Substitutions in a minibinder against YwzG

The target was the putative bacterial DNA-binding protein YwzG.

Target sequence: MRITKDLVAASATPLVLGILAEGQSYGYAILRQVDELSGGQLEWTEGLLYPLLHRLERLGHVDSAWETPDGGRRRKYYRITEQGRAELAAQRQQWAAVVETLRGVWSATQFVRPMPALLWEVGG

Starting minibinder: SDEELEKLKKEADELLKKVTEMVEKYQREGGGSLEEFVAIHIGILALASALIEIIRELRERAAQ

Backbone model:
């Protein structure tokens, strides 16, 4: 089942915060980790990720700093803030409600019938 | 086709059961691994995608 681009974008905040909750990271590493964890199903790009990181920084959910770990390449590292952890926890509390909403949609599709099909259910 | 609709409905039912179980476990335990967290998100997205396709198919049938 292919996941639409709009749904991928809508879900990106919890995934970034979840990754950064494991430890600070940088843009390319985040993209690589999402690709590995999703088995390629999410198809994130730099064009999705970097605007999201900038928005999360404006909201105070992450912060950033330039670092040169182990004498390697200088990189902009992002880390989750306490405010970001609170947002992540709030997202987890909403999952049950999201699943129940989707269950409601699923149930509704079981009652929608073409007009001719209604004639077939007159049981007797 | 009717075969495609029934296949999509079966997929949505299986995803709904799997995602429900994963979310309940994750919340009951106060969290889980990053892999479990990602699996829940992918499961929810896959379920939503399947439901969108079911609705699209139903709308096509209603327009005919």
């Amino acid at each position: 089942m292919r996941i639409t681009k709009d749904l991928v974008a809508a879900s990106a905040t919890p995934l970034v915060l979840g990754i950064l909750a494991e430890g600070q990271s940088y843009g390319y590493a985040i993209l690589r980790q999402v690709d590995e964890l999703s088995g390629g199903q999410l198809e994130w790009t730099e064009g999705l990720l970097y605007p999201l990181l900038h928005r999360l920084e404006r909201l105070g959910h992450v912060d950033s700093a330039w670092e040169t770990p182990d004498g390697g390449r200088r990189r902009k590292y992002y880390r989750i803030t306490e405010q970001g952890r609170a947002e992540l926890a709030a997202q987890r509390q909403q999952w049950a409600a999201v699943v129940e909403t989707l269950r409601g949609v699923w149930s509704a599709t079981q009652f929608v019938r073409p007009m001719p099909a209604l004639l077939w259910e007159v049981g007797g | 086709s009717d075969e495609e609709l029934e296949k999509l409905k079966k997929e949505a039912d299986e995803l709904l059961k799997k995602v429900t179980e994963m979310v309940e476990k994750y919340q009951r335990e106060g969290g889980g691994s990053l892999e479990e967290f990602v699996a829940i998100h992918i499961g929810i997205l896959a379920l939503a995608s399947a439901l969108i396709e079911i609705i699209r198919e139903l709308r096509e049938r209603a327009a005919q």

All structures and binding effects here are computed estimates, untested by experiment.

1. The first mutant was V19A+I44Y. Binder V19, in helix 1, grazed target V99, while I44, in helix 2, packed against target W95 and V99. With these substitutions, the binder was predicted to fall far short of the parent sequence. No reliable pose emerged, perhaps because tyrosine crowded the space isoleucine had filled. The starting design remained the parent.

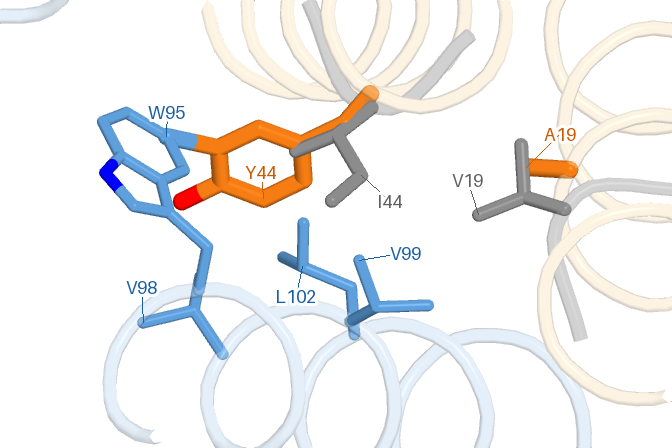
V19A+I44Y near target W95, V98, V99 and L102, with old side chains gray, new ones orange and target residues blue. In every panel, a dashed line is a polar contact in that particular model; a bond that most other predictions lack is treated as absent in the text.

2. L34F+F37Y changed helix 2, where L34 met target I19, E22 and L37, and F37 met target P14, L15, L88, R92 and W95. The pair severely impaired predicted binding and was dropped. The complex could not be modeled confidently; the added ring and hydroxyl may have overfilled this site.

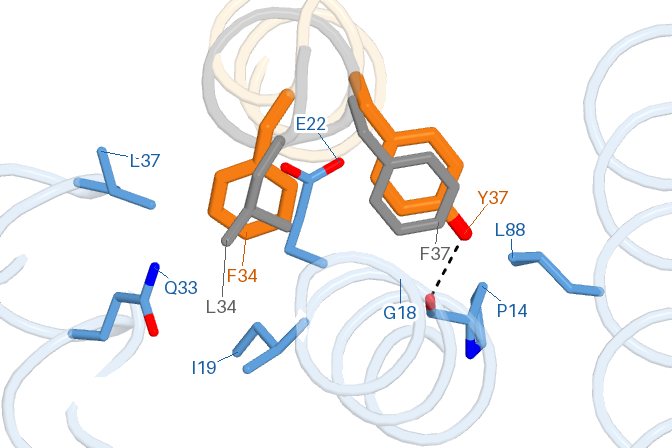
L34F+F37Y among target P14, G18, I19, E22, L37 and L88.

3. H41N+I42V altered adjacent helix 2 residues: H41 lay against target S11, P14 and L15, and I42 against target S38. The verdict was improved predicted binding, and this mutant became the parent sequence. N41 retained only target L15, but V42 touched target Q41 and L42 as well as S38. Smaller side chains may have let the helix settle closer.

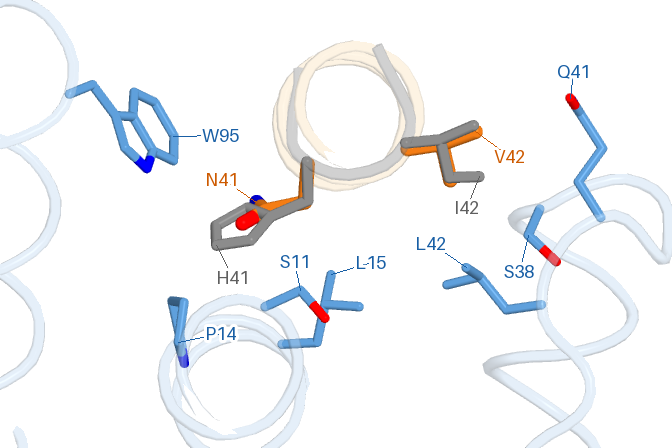
H41N+I42V beside target S11, P14, L15, S38, Q41 and L42.

4. Q27I+I52L changed marginal contacts: Q27, in helix 1, brushed target R92, Q93 and A96, and I52, in helix 2, brushed target L7. The mutant underperformed the parent in the prediction and was discarded. I27 only grazed target A96, and L52 target L7, so the contacts offered little explanation.

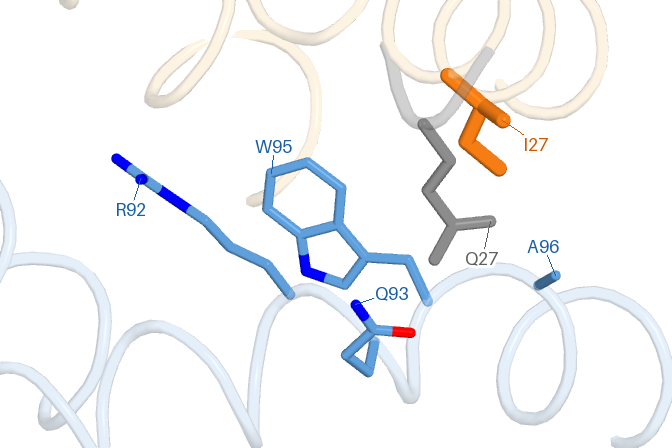
Q27I near target R92, Q93, W95 and A96.

5. L16E+L47F replaced a helix 1 leucine touching target R103 and W106 and a helix 2 leucine touching target L102. The pair had little effect on predicted binding, so the parent stayed. E16 formed a salt bridge with target R103, and F47 additionally reached target R103 and W106. Losses elsewhere, including binder T20's hydrogen bond to target R103, may have offset these gains.

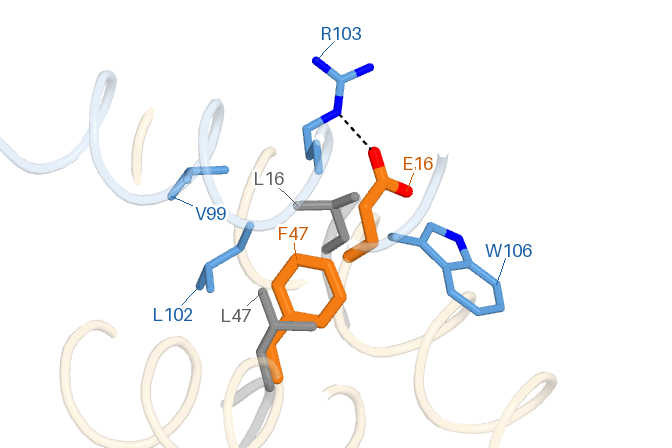
L16E+L47F beside target V99, L102, R103 and W106.

6. L34M+F37I revisited the leucine against target I19, E22 and L37 and the phenylalanine whose contacts included target L15, G18, R92 and W95. The result was much poorer predicted binding, and neither substitution was kept. No dependable pose was found. Although both residues stayed hydrophobic, their shapes may have fitted badly.

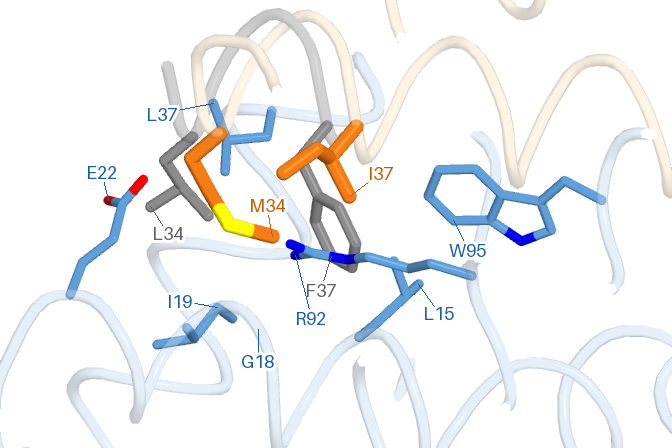
L34M+F37I among target L15, G18, I19, E22, L37, R92 and W95.

7. In Y26F+I40H, the original helix 1 tyrosine had packed against target R92 and W95 and hydrogen-bonded to R92, while I40, in helix 2, had also touched target W95. The mutant was predicted to bind less well than the parent and was set aside. Neither new residue held a steady contact, and binder V23 and F37 also lost target W95. Removing the hydroxyl and introducing a polar ring probably loosened this cluster.

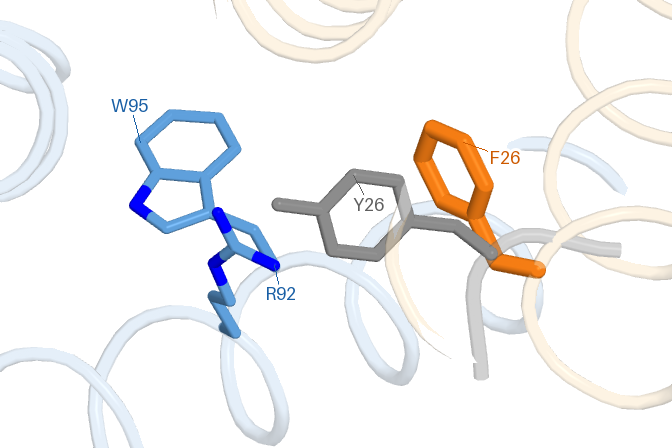
Y26F beside target R92 and W95.

8. D13L+Q27Y changed helix 1, where D13 rested on target W106 and Q27 skimmed target R92, Q93 and A96. The substitutions greatly impaired modeled binding and were rejected. Yet L13 kept its contact, and Y27 hydrogen-bonded to the backbone of target R92. The contacts did not account for the decline.

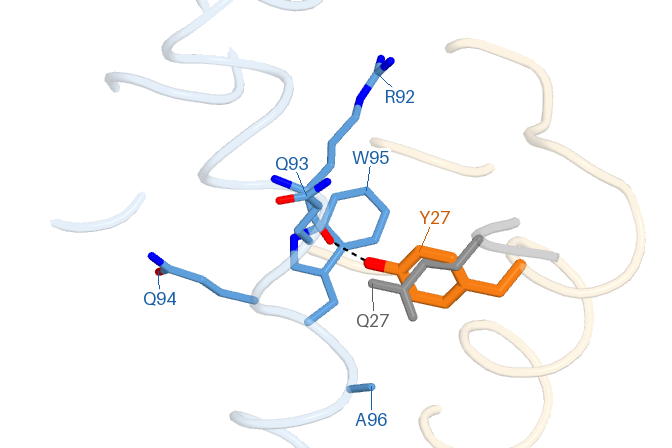
Q27Y beside target R92, Q93, Q94, W95 and A96.

9. V23A+L45P replaced a helix 1 valine against target W95 and a helix 2 leucine against target L7. The prediction was far poorer binding, leaving the parent unchanged. The pose was uncertain. Proline lacks the backbone hydrogen a helix needs and plausibly disrupted helix 2, while alanine offered less packing surface.

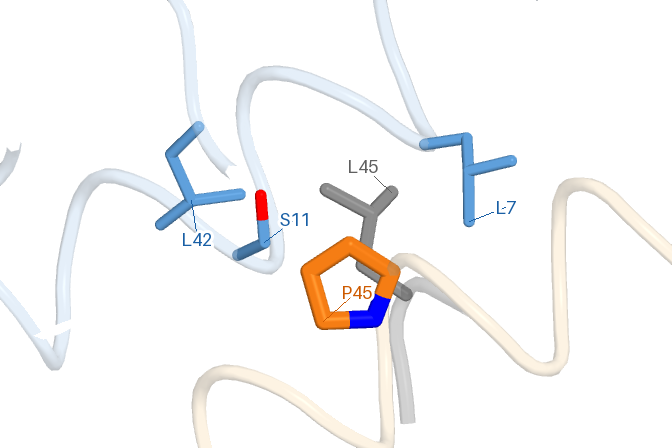
L45P, laid onto the parent's pose, near target L7, S11 and L42.

10. Q27G+N41S shortened the glutamine at the edge of target R92, Q93 and A96 and the asparagine touching target L15. The mutant trailed the parent badly in predicted binding and was dropped. G27 had no stable contact, while S41 still met target L15. Glycine may have weakened helix 1, or serine may have underfilled its site.

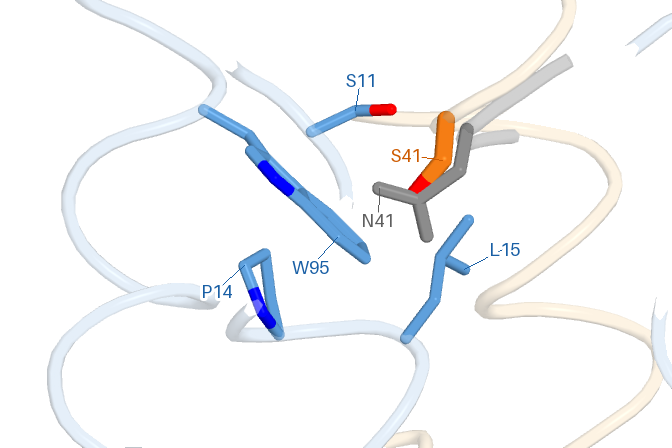
N41S near target S11, P14, L15 and W95.

11. Y26R+V42T replaced the tyrosine against target R92 and W95 and the valine against target S38, Q41 and L42. The pair sharply reduced predicted binding and was not retained. No convincing pose formed. Arginine could have repelled target R92, and threonine brought a hydroxyl to a partly hydrophobic contact.

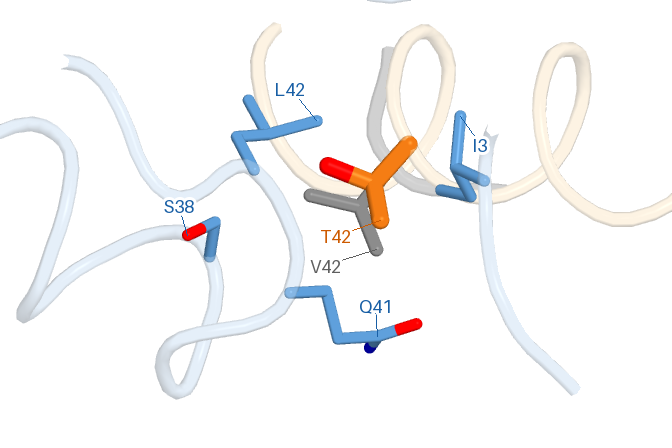
V42T near target I3, S38, Q41 and L42.

12. V42I+I44L restored the original isoleucine where valine touched target S38, Q41 and L42, and changed I44, which lay on target W95 and V99. The outcome was much weaker predicted binding, so the parent stood. I42 lost target Q41, and L44 lost target V99. Such conservative changes suggested that exact shape mattered at one or both positions.

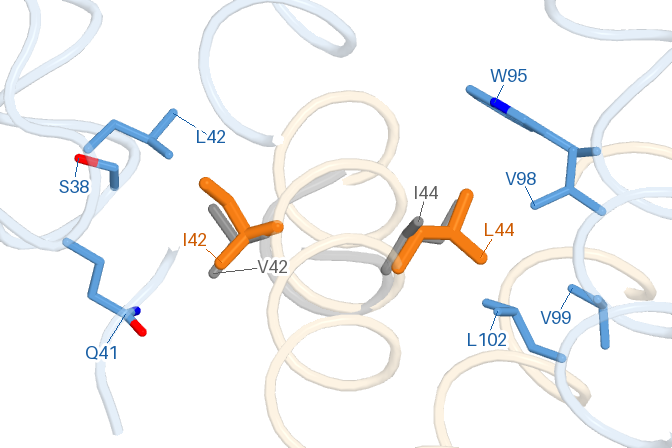
V42I+I44L with target S38, Q41, L42, W95, V98, V99 and L102.

13. L51A+I52L changed helix 2, where L51 packed against target L102, V105 and W106 and I52 grazed target L7. The mutant was expected to bind far less well than the parent and was discarded. It could not be placed confidently, likely because alanine left a hydrophobic patch uncovered, although I52L might have contributed.

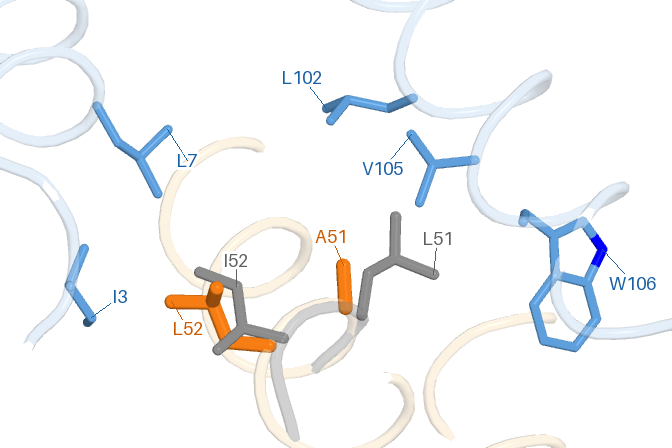
L51A+I52L, laid onto the parent's pose, near target I3, L7, L102, V105 and W106.

14. K9M+F37D replaced a helix 1 lysine touching target W106 and the phenylalanine contacting target P14, L15, G18, L88, R92 and W95. Together they improved predicted binding, giving a new parent sequence. M9 packed against target T109 and R113, D37 formed a salt bridge with target R92, and binder N41 gained a hydrogen bond to the backbone of target S11. Charge pairing and removal of a lysine near target R113 may have outweighed the lost aromatic packing.

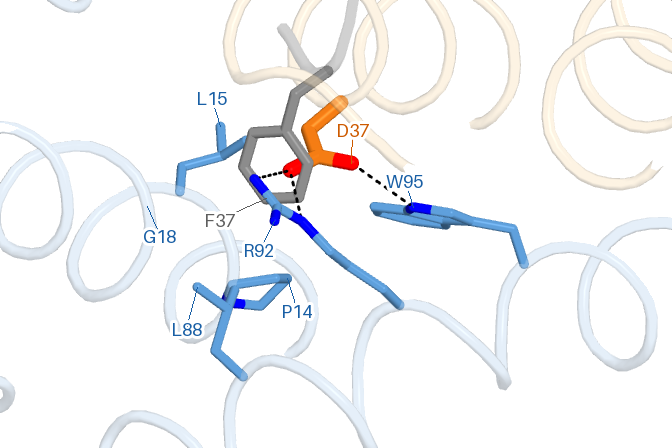
F37D among target P14, L15, G18, L88, R92 and W95.

15. V38W+L58W enlarged two helix 2 residues: V38 touched target L15, L37 and S38, and L58 touched target T109 and V112. The verdict was far poorer predicted binding, and both were rejected. W38 added target I19, V34 and L42 and a hydrogen bond to the target L15 backbone; W58 added target R113 and P114. However, binder N41 lost its hydrogen bonds to target S11, and V42 lost target Q41, suggesting that bulk had displaced the helix.

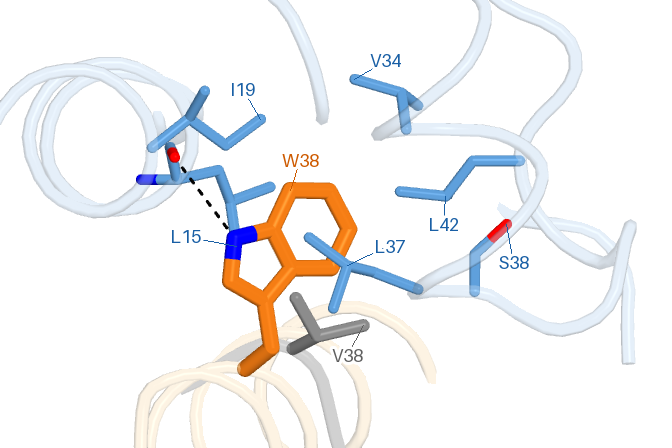
V38W among target L15, I19, V34, L37, S38 and L42.

16. Q27H+A50L changed the glutamine grazing target A96 and a helix 2 alanine against target M1. The mutant roughly matched the parent in the prediction and was not adopted. H27 packed against target Q93, but L50 had no steady partner. Binder I54 and L58 lost target T109, while D13 and I54 gained interactions with target W106, perhaps an even trade.

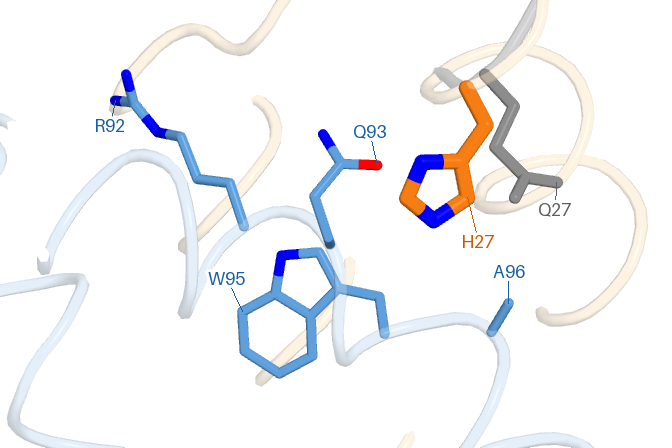
Q27H near target R92, Q93, W95 and A96.

17. A12M+L47A replaced a helix 1 alanine skimming target W106 and the leucine against target L102. The pair impaired predicted binding and was dropped. M12 packed against target W106, but A47 scarcely reached target L102. Binder L51 also lost target L102, and T20 its hydrogen bond to target R103, losses that probably outweighed the gain.

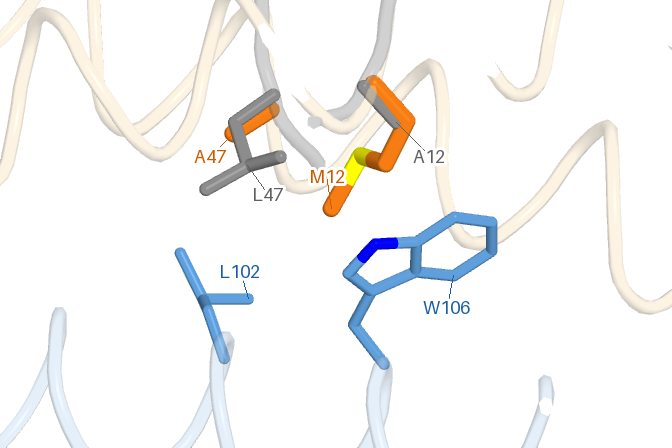
A12M+L47A beside target L102 and W106.

The best design carried K9M+F37D+H41N+I42V and was predicted to bind far better than the start, with a confidently modeled interface.

Final sequence: SDEELEKLMKEADELLKKVTEMVEKYQREGGGSLEEDVAINVGILALASALIEIIRELRERAAQ

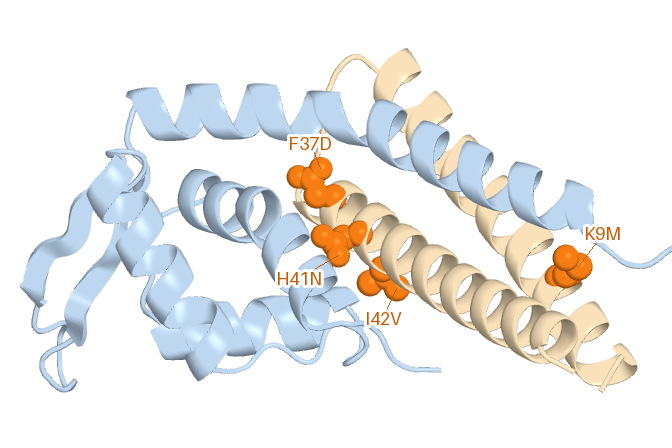
The final complex, with the target pale blue, the binder pale orange and side chains differing from the start as orange spheres.

Because substitutions came in pairs, preferences at single positions remained inferences. The predictions favored a closely fitted hydrophobic face: binder V23, I40 and I44 against target W95, L47 and L51 against target L102, L45 against target L7, and L34, V38 and V42 along target I19, L37 and S38. Around it, they favored Y26 and an acidic D37 beside target R92, N41 bonding to target S11, T20 bonding to target R103, and an uncharged M9 near target R113.

The predictions disfavored mutants with proline or glycine in the helices, alanine at 47 or 51, a replacement for L34, Y26 or I44, or tryptophans at 38 and 58. Extra contacts alone were a poor guide: modeled binding appeared to depend on each side chain fitting without disturbing its neighbors.